Q: The target is ornithine decarboxylase antizyme from Caenorhabditis, possibly just one domain of it: MPNETRAIVSAVSPNWQVGAINEKTLALMVPHDQPVLGISKKNFVDLLEFAEDKLEMERVLAIFEKSRINPTEGFPRTLRYVGFRPYAIDEHPASFPADKYFIMSYKV

The starting binder is a nanobody: QVQLQESGGGLVQAGGSLRLSCAASGSSIEDDTVGWYRQAPGKQREFVAISLFEFTEYAGSVKGRFTISRDNAKNTVYLQMNSLEPEDTAVYYCNVKTLKGDYWGQGTQVTVSA

Backbone model:
Amino acid sequence: MPNETRAIVSAVSPNWQVGAINEKTLALMVPHDQPVLGISKKNFVDLLEFAEDKLEMERVLAIFEKSRINPTEGFPRTLRYVGFRPYAIDEHPASFPADKYFIMSYKV
Amino acid sequence: QVQLQESGGGLVQAGGSLRLSCAASGSSIEDDTVGWYRQAPGKQREFVAISLFEFTEYAGSVKGRFTISRDNAKNTVYLQMNSLEPEDTAVYYCNVKTLKGDYWGQGTQVTVSA
């Protein structure tokens, strides 16, 4: 993972992990207890623009532990307003099966 | 570019154990999806195990017997194979999916005798 990519994700939140699903899809591991007011919208939009423009990604995933998240409130609801949508169950990466993970997707 | 070199394959009796290693060079694979696949003679390559960070998933046929792990300091991925069965006989391939490409090792032969 390039240092610049880690720095941009860390500027959004130091508690997020960033990884590669493949050459087209970036994964963000988001803690189940991510506060709604704990990130800058500007920094998050900058991350999404960086993913599109510099990394040439097609998709960004926000990944949550399903048993510990309520997808209708809190941070997942905030992600809807940014443009994330629930990811289809049959499209989940093999590392993150739908019985264990809730995923929201942003198509860049 | 990432270059992958597998090792640790060989002949083992049923019920035995083997540990496969996949050493990566060229760049760090710490934040990349890594996996193990296998191909038996006359069959298609099949999924065995996959991991990103601490998260892992396994094929049903190996769950509970095989463990994928990594050592980021050595830039190396492992597959610990316990309770081996003759049906586990195959060439095992390491795979790494990065933001720059999808990379495969050369394969290492595992043969499980009755």

How does it sit?

A: All structures and binding effects here come from prediction, not measurement. With residues numbered sequentially along each chain, CDR1's D31 and T33 make backbone hydrogen bonds with the target's strand residue A20, while E30 and D31 form salt bridges with its helical R6. CDR2 lays hydrophobic side chains across the target's strands and the loop around F96. CDR3 sets L99 among nonpolar target residues. This design is the first baseline, and any mutant predicted to bind better takes its place.

Q: The binder's I50, in CDR2, rests against the target's A94 and S95, and T98, in CDR3, makes a backbone hydrogen bond with the target's E23. Does I50S/T98V hurt or help binding?

A: It hurts badly in the prediction, and the mutant has no reliable docked position. Serine gives up most of isoleucine's nonpolar surface, while valine removes threonine's hydroxyl. Either could be responsible.

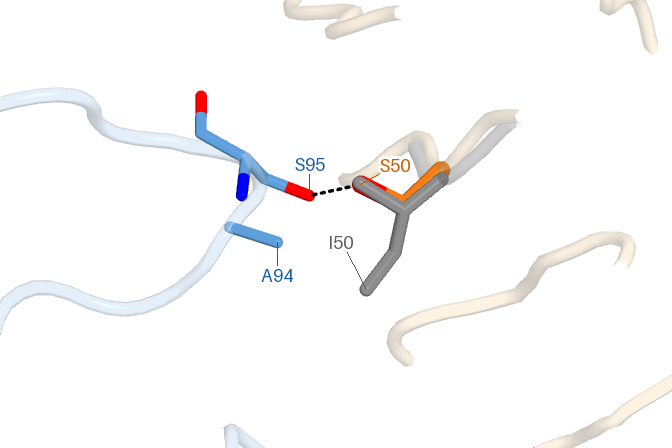
I50S beside the target's A94 and S95, with the old side chain gray, the new one orange and target residues blue. In every panel, a dashed line is a polar contact in that particular model; the discussion ignores those that don't recur across predictions.

Q: F53, in CDR2, lies across the target's strand residues Q17, V18, G19 and M29. Should F53Y bind worse than the baseline?

A: Yes, it is predicted to be worse, and its placement becomes uncertain. Tyrosine adds only a hydroxyl, which may lack room or a hydrogen-bond partner against these strands.

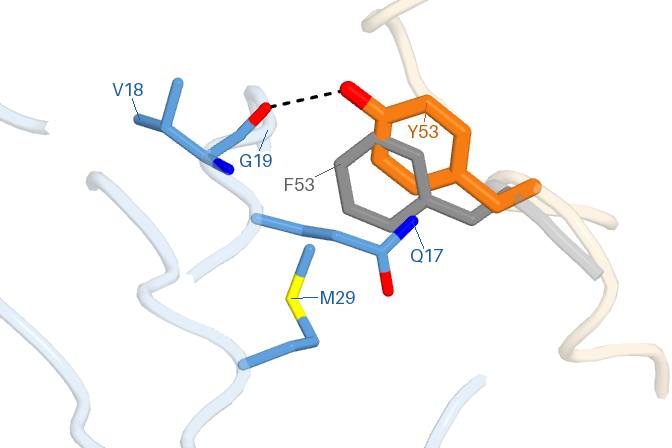
F53Y with the target's Q17, V18, G19 and M29.

Q: G101, in CDR3, only grazes the target's E23. Is the binder improved by G101W?

A: It appears not; predicted binding worsens sharply, with no convincing bound arrangement. So slight a contact explains little. The loop may need glycine's unusual backbone freedom, or lack space for a side chain.

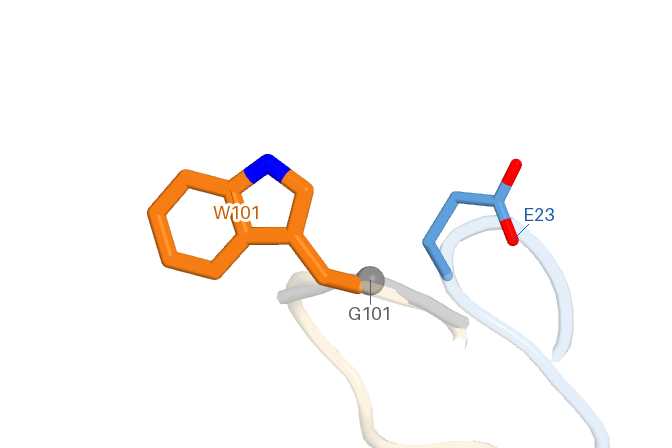
G101W near the target's E23.

Q: The binder's L99 nestles among the target's M1, A20, L26, L55 and M57. Say whether L99Q hurts or helps.

A: It hurts, with a large predicted loss and no dependable binding position. Glutamine is similar in size, but burying its polar amide in such a greasy pocket probably costs hydrogen bonds to water that nothing replaces.

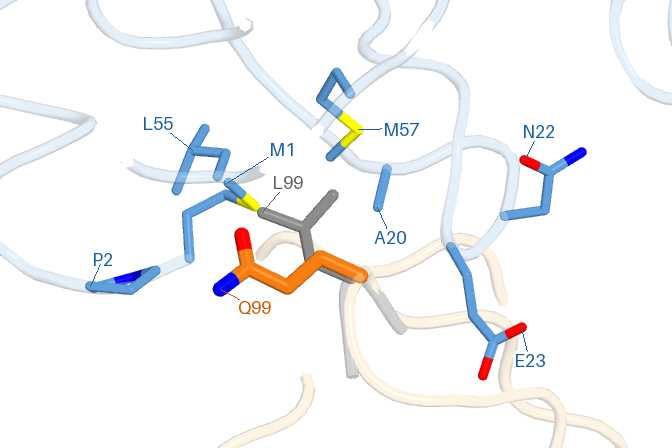
L99Q with target residues including M1, A20, L55 and M57.

Q: E57, in CDR2, touches the target's S95 and P97 and forms a salt bridge with its K100. Should F53Y/E57A, which also alters the ring lying on the target's strands, bind worse than the baseline?

A: Yes, far worse by prediction, and the docking is unresolved. F53Y alone costs less, which suggests that E57's charge pairing or packing matters, although E57A is not tested separately.

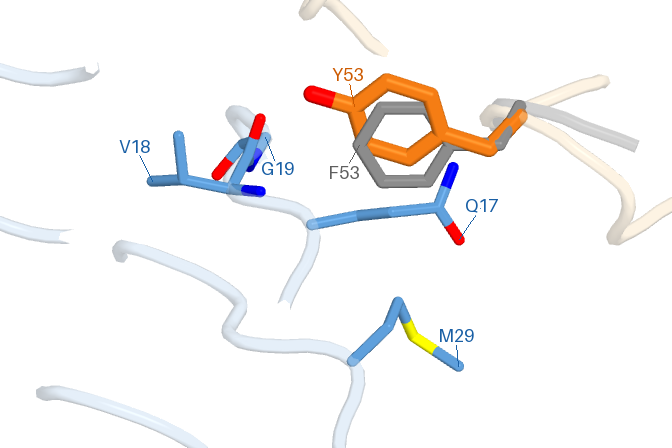
F53Y, with the mutant laid onto the baseline's pose, beside the target's Q17, V18, G19 and M29.

Q: The binder's D102, in CDR3, brushes the target's E23, and I50 sits against its A94 and S95. Is I50L/D102S an improvement?

A: It appears not; computed binding falls steeply, and no trustworthy pose emerges. Leucine changes the shape of a packed side chain and serine removes a peripheral charge, but this mutant cannot separate the effects.

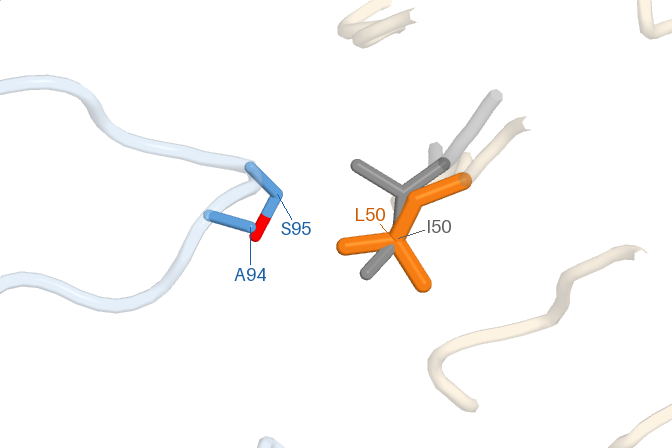
I50L beside the target's A94 and S95.

Q: E54, in CDR2, makes glancing contact with the target's Q17, as the binder's G101 does with E23. Does E54D/G101R hurt or help?

A: It is predicted to hurt greatly, leaving the binding position unclear. Arginine might in principle pair with the target's E23, but no benefit shows. Losing glycine is a plausible cause, given G101W, though the shorter acid at 54 could contribute.

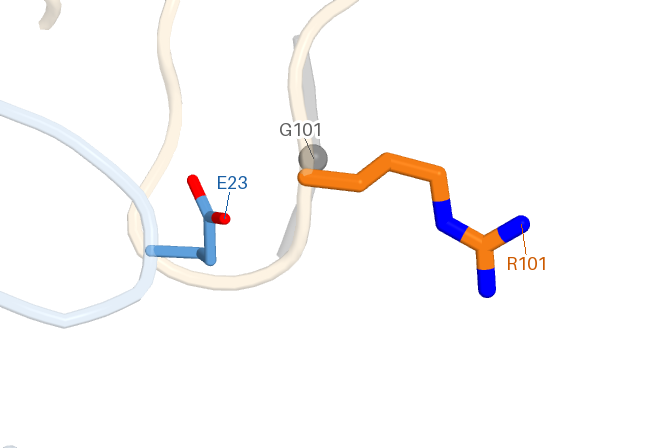
G101R near the target's E23.

Q: K97, in CDR3, lightly touches the target's A20, I21 and N22. Would K97Y bind worse than the baseline?

A: Yes, the prediction is much worse, with no settled pose. The light contacts do not account for that. Perhaps a rigid ring cannot fit where flexible lysine does, or it disturbs CDR3.

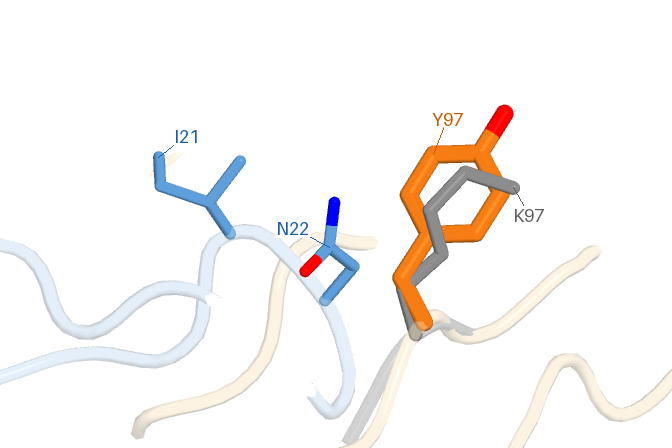
K97Y, with the mutant laid onto the baseline's pose, beside the target's I21 and N22.

Q: L52, in CDR2, leans on the target's F96. Is the binder improved by L52I?

A: It appears not; modelled binding worsens. Isoleucine keeps the F96 contact and also reaches the target's G19, so the contacts do not explain the loss. Branching closer to the backbone may suit this position less well.

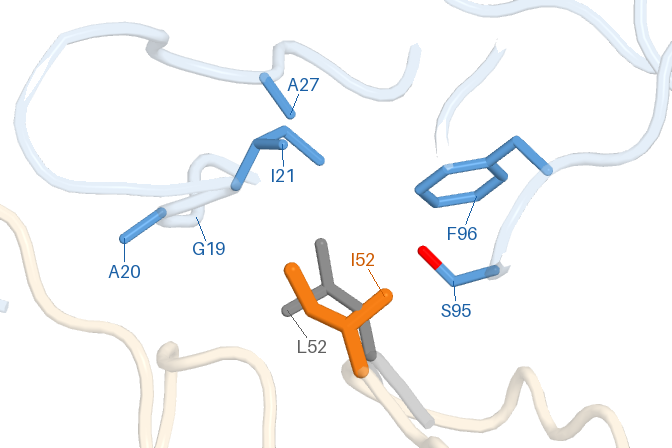
L52I with target residues including G19, A27 and F96.

Q: Say whether I50L alone, at the binder's contact with the target's A94 and S95, hurts or helps.

A: It hurts severely in the prediction, and the complex is poorly defined. This mutation is therefore enough to account for the I50L/D102S result. Since the serine-containing mutant also fares badly, the site probably favors isoleucine's particular shape as well as its hydrophobicity.

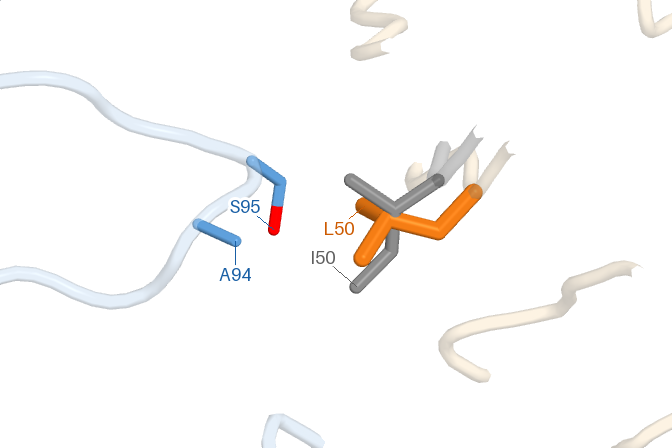
I50L on its own, with the target's A94 and S95.

Q: Besides its backbone bond to A20, the binder's D31 touches the target's M1 and pairs with its R6. The binder's D102 skims the target's E23. Should D31F/D102T bind worse than the baseline?

A: No, it is expected to bind better, and it becomes the baseline. F31 gives up the salt bridge but packs against M1 and R6 and keeps the backbone bond. T102 hydrogen-bonds to E23. Elsewhere, the binder's L52 gains the target's G19, F53 loses it, and E57 slips off the target's S95.

An aromatic ring can lie well against methionine and arginine, while threonine replaces an acid near another acid with a hydrogen-bond donor. Both are plausible gains, and neither is isolated.

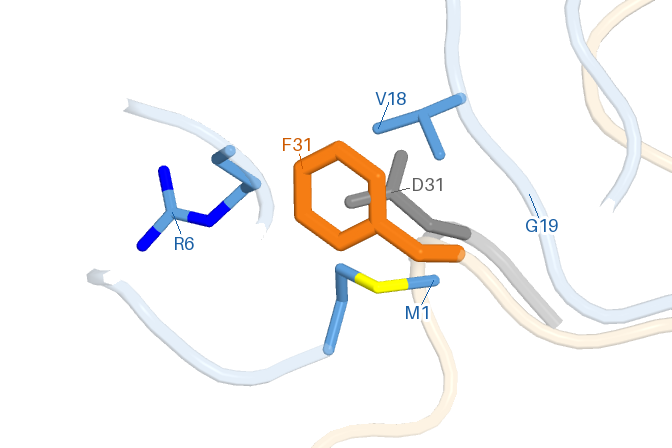
D31F with the target's M1, R6, V18 and G19.

Q: On this baseline, the binder's E54 still only grazes the target's Q17. Is E54G an improvement?

A: It appears so; predicted binding improves, and the mutation is carried forward. G54 has no lasting target contact, but neighboring F53 regains the target's G19 and adds A27 and F96. Glycine probably lets the CDR2 turn relax so that the ring settles more fully.

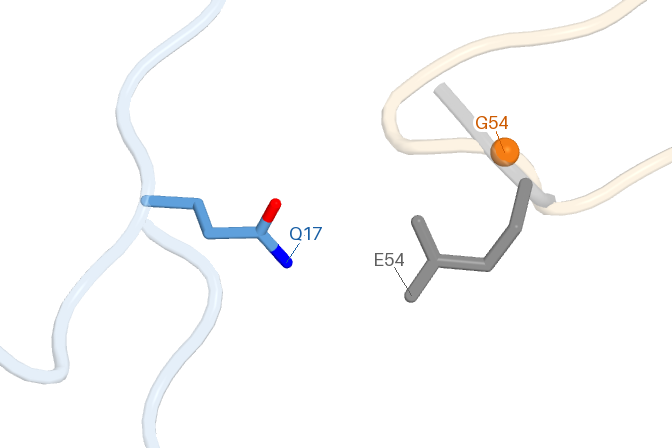
E54G near the target's Q17.

Q: Does L52K, replacing the binder's leucine against the target's F96, hurt or help?

A: It hurts heavily in the prediction, and no credible pose remains. Lysine probably brings an unpaired charge into a nonpolar contact. Together with L52I, this suggests that both chemistry and shape matter here.

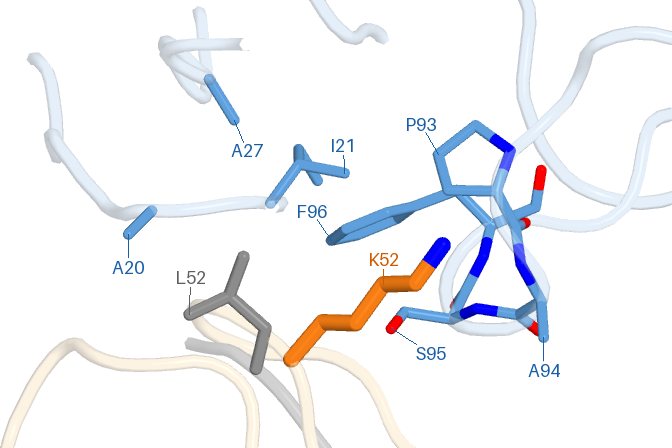
L52K, with the mutant laid onto the baseline's pose, among target residues including I21, A27 and F96.

Q: Should G101L, at the binder's glancing contact with the target's E23, bind worse than the baseline?

A: Yes, it is predicted to be far worse. Leucine makes the same faint contact, so the interface offers no clear explanation. Aromatic, charged and aliphatic replacements all appear in poor mutants, which points to a need for glycine's smallness or flexibility.

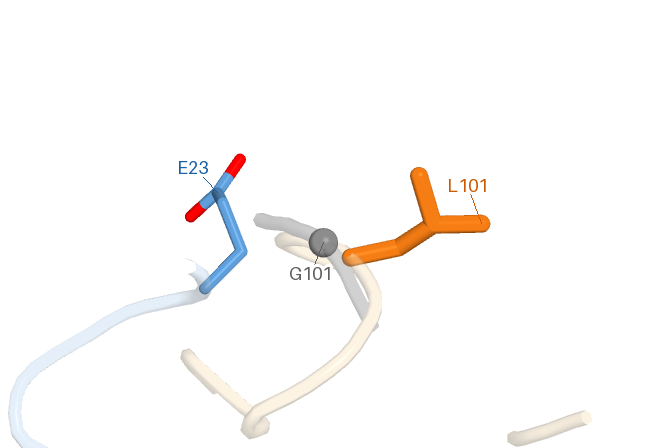
G101L near the target's E23.

Q: F55, in CDR2, packs against the target's M29, F96 and Y101. Is the binder improved by F55K?

A: It appears so; computed binding is better, and this mutant becomes the baseline. K55 loses the M29 and Y101 contacts, keeps F96, and forms a salt bridge with the target's strand residue E65. Its hydrocarbon stem probably preserves enough packing while its tip reaches an opposite charge.

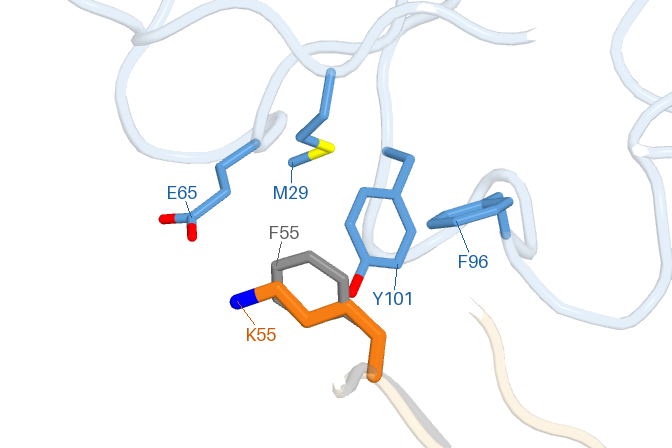
F55K with the target's M29, E65, F96 and Y101.

Q: The binder's F31 rests on the target's M1 and R6 and makes a backbone bond with A20. Say whether F31I hurts or helps.

A: Neither; predicted binding is about the same, so F31 stays. Isoleucine keeps the R6 contact and the backbone bond and touches the target's P2 instead of M1. The binder's E30 also recovers its salt bridge with R6. An aromatic ring seems dispensable here.

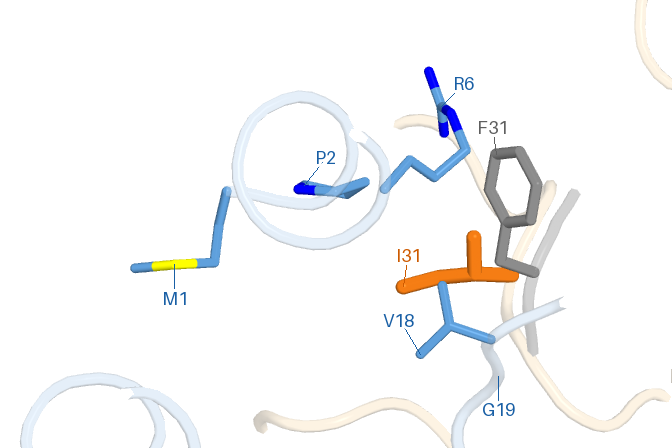
F31I with target residues including M1, P2 and R6.

Q: Which design is best overall?

A: The one carrying D31F/E54G/F55K/D102T, which has a confidently modelled interface and is predicted to bind far better than the start: QVQLQESGGGLVQAGGSLRLSCAASGSSIEFDTVGWYRQAPGKQREFVAISLFGKTEYAGSVKGRFTISRDNAKNTVYLQMNSLEPEDTAVYYCNVKTLKGTYWGQGTQVTVSA

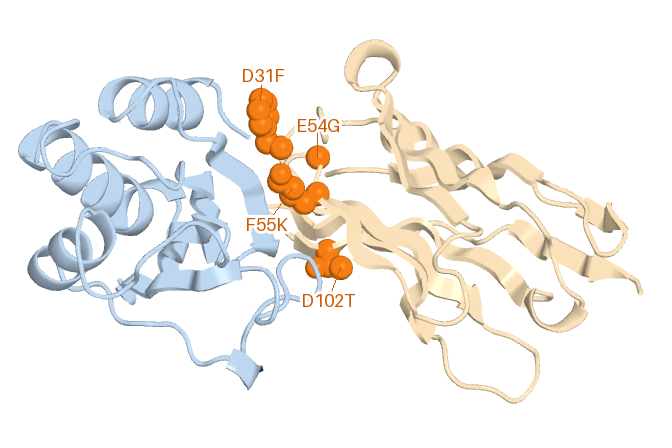
The final complex, with the target pale blue, the binder pale orange and side chains that differ from the start as orange spheres.

Q: What does this target want from a binder?

A: The predictions favor closely fitted nonpolar side chains, held alongside backbone hydrogen bonds from binder positions 31 and 33 to the target's A20 and from 98 to its E23. The binder's L99 fills the pocket by the target's L26, L55 and M57, and F53 covers the strands around G19 and M29. The binder's I50 and L52 meet the target's loop from A94 to F96. At binder position 31, phenylalanine or isoleucine serves against the target's R6.

Charges are favored where they have partners: the binder's K55 with the target's E65, and probably its E57 with the target's K100. Threonine at binder position 102 can donate a hydrogen bond to the target's E23, though its separate contribution is unknown. Glycine is favored at binder positions 54 and 101, apparently for loop shape.

The predictions argue against the polar replacements tried at binder positions 52 and 99, a hydroxyl on F53, tyrosine at 97 and bulk at 101. Even swapping leucine and isoleucine at 50 or 52 is predicted to weaken binding.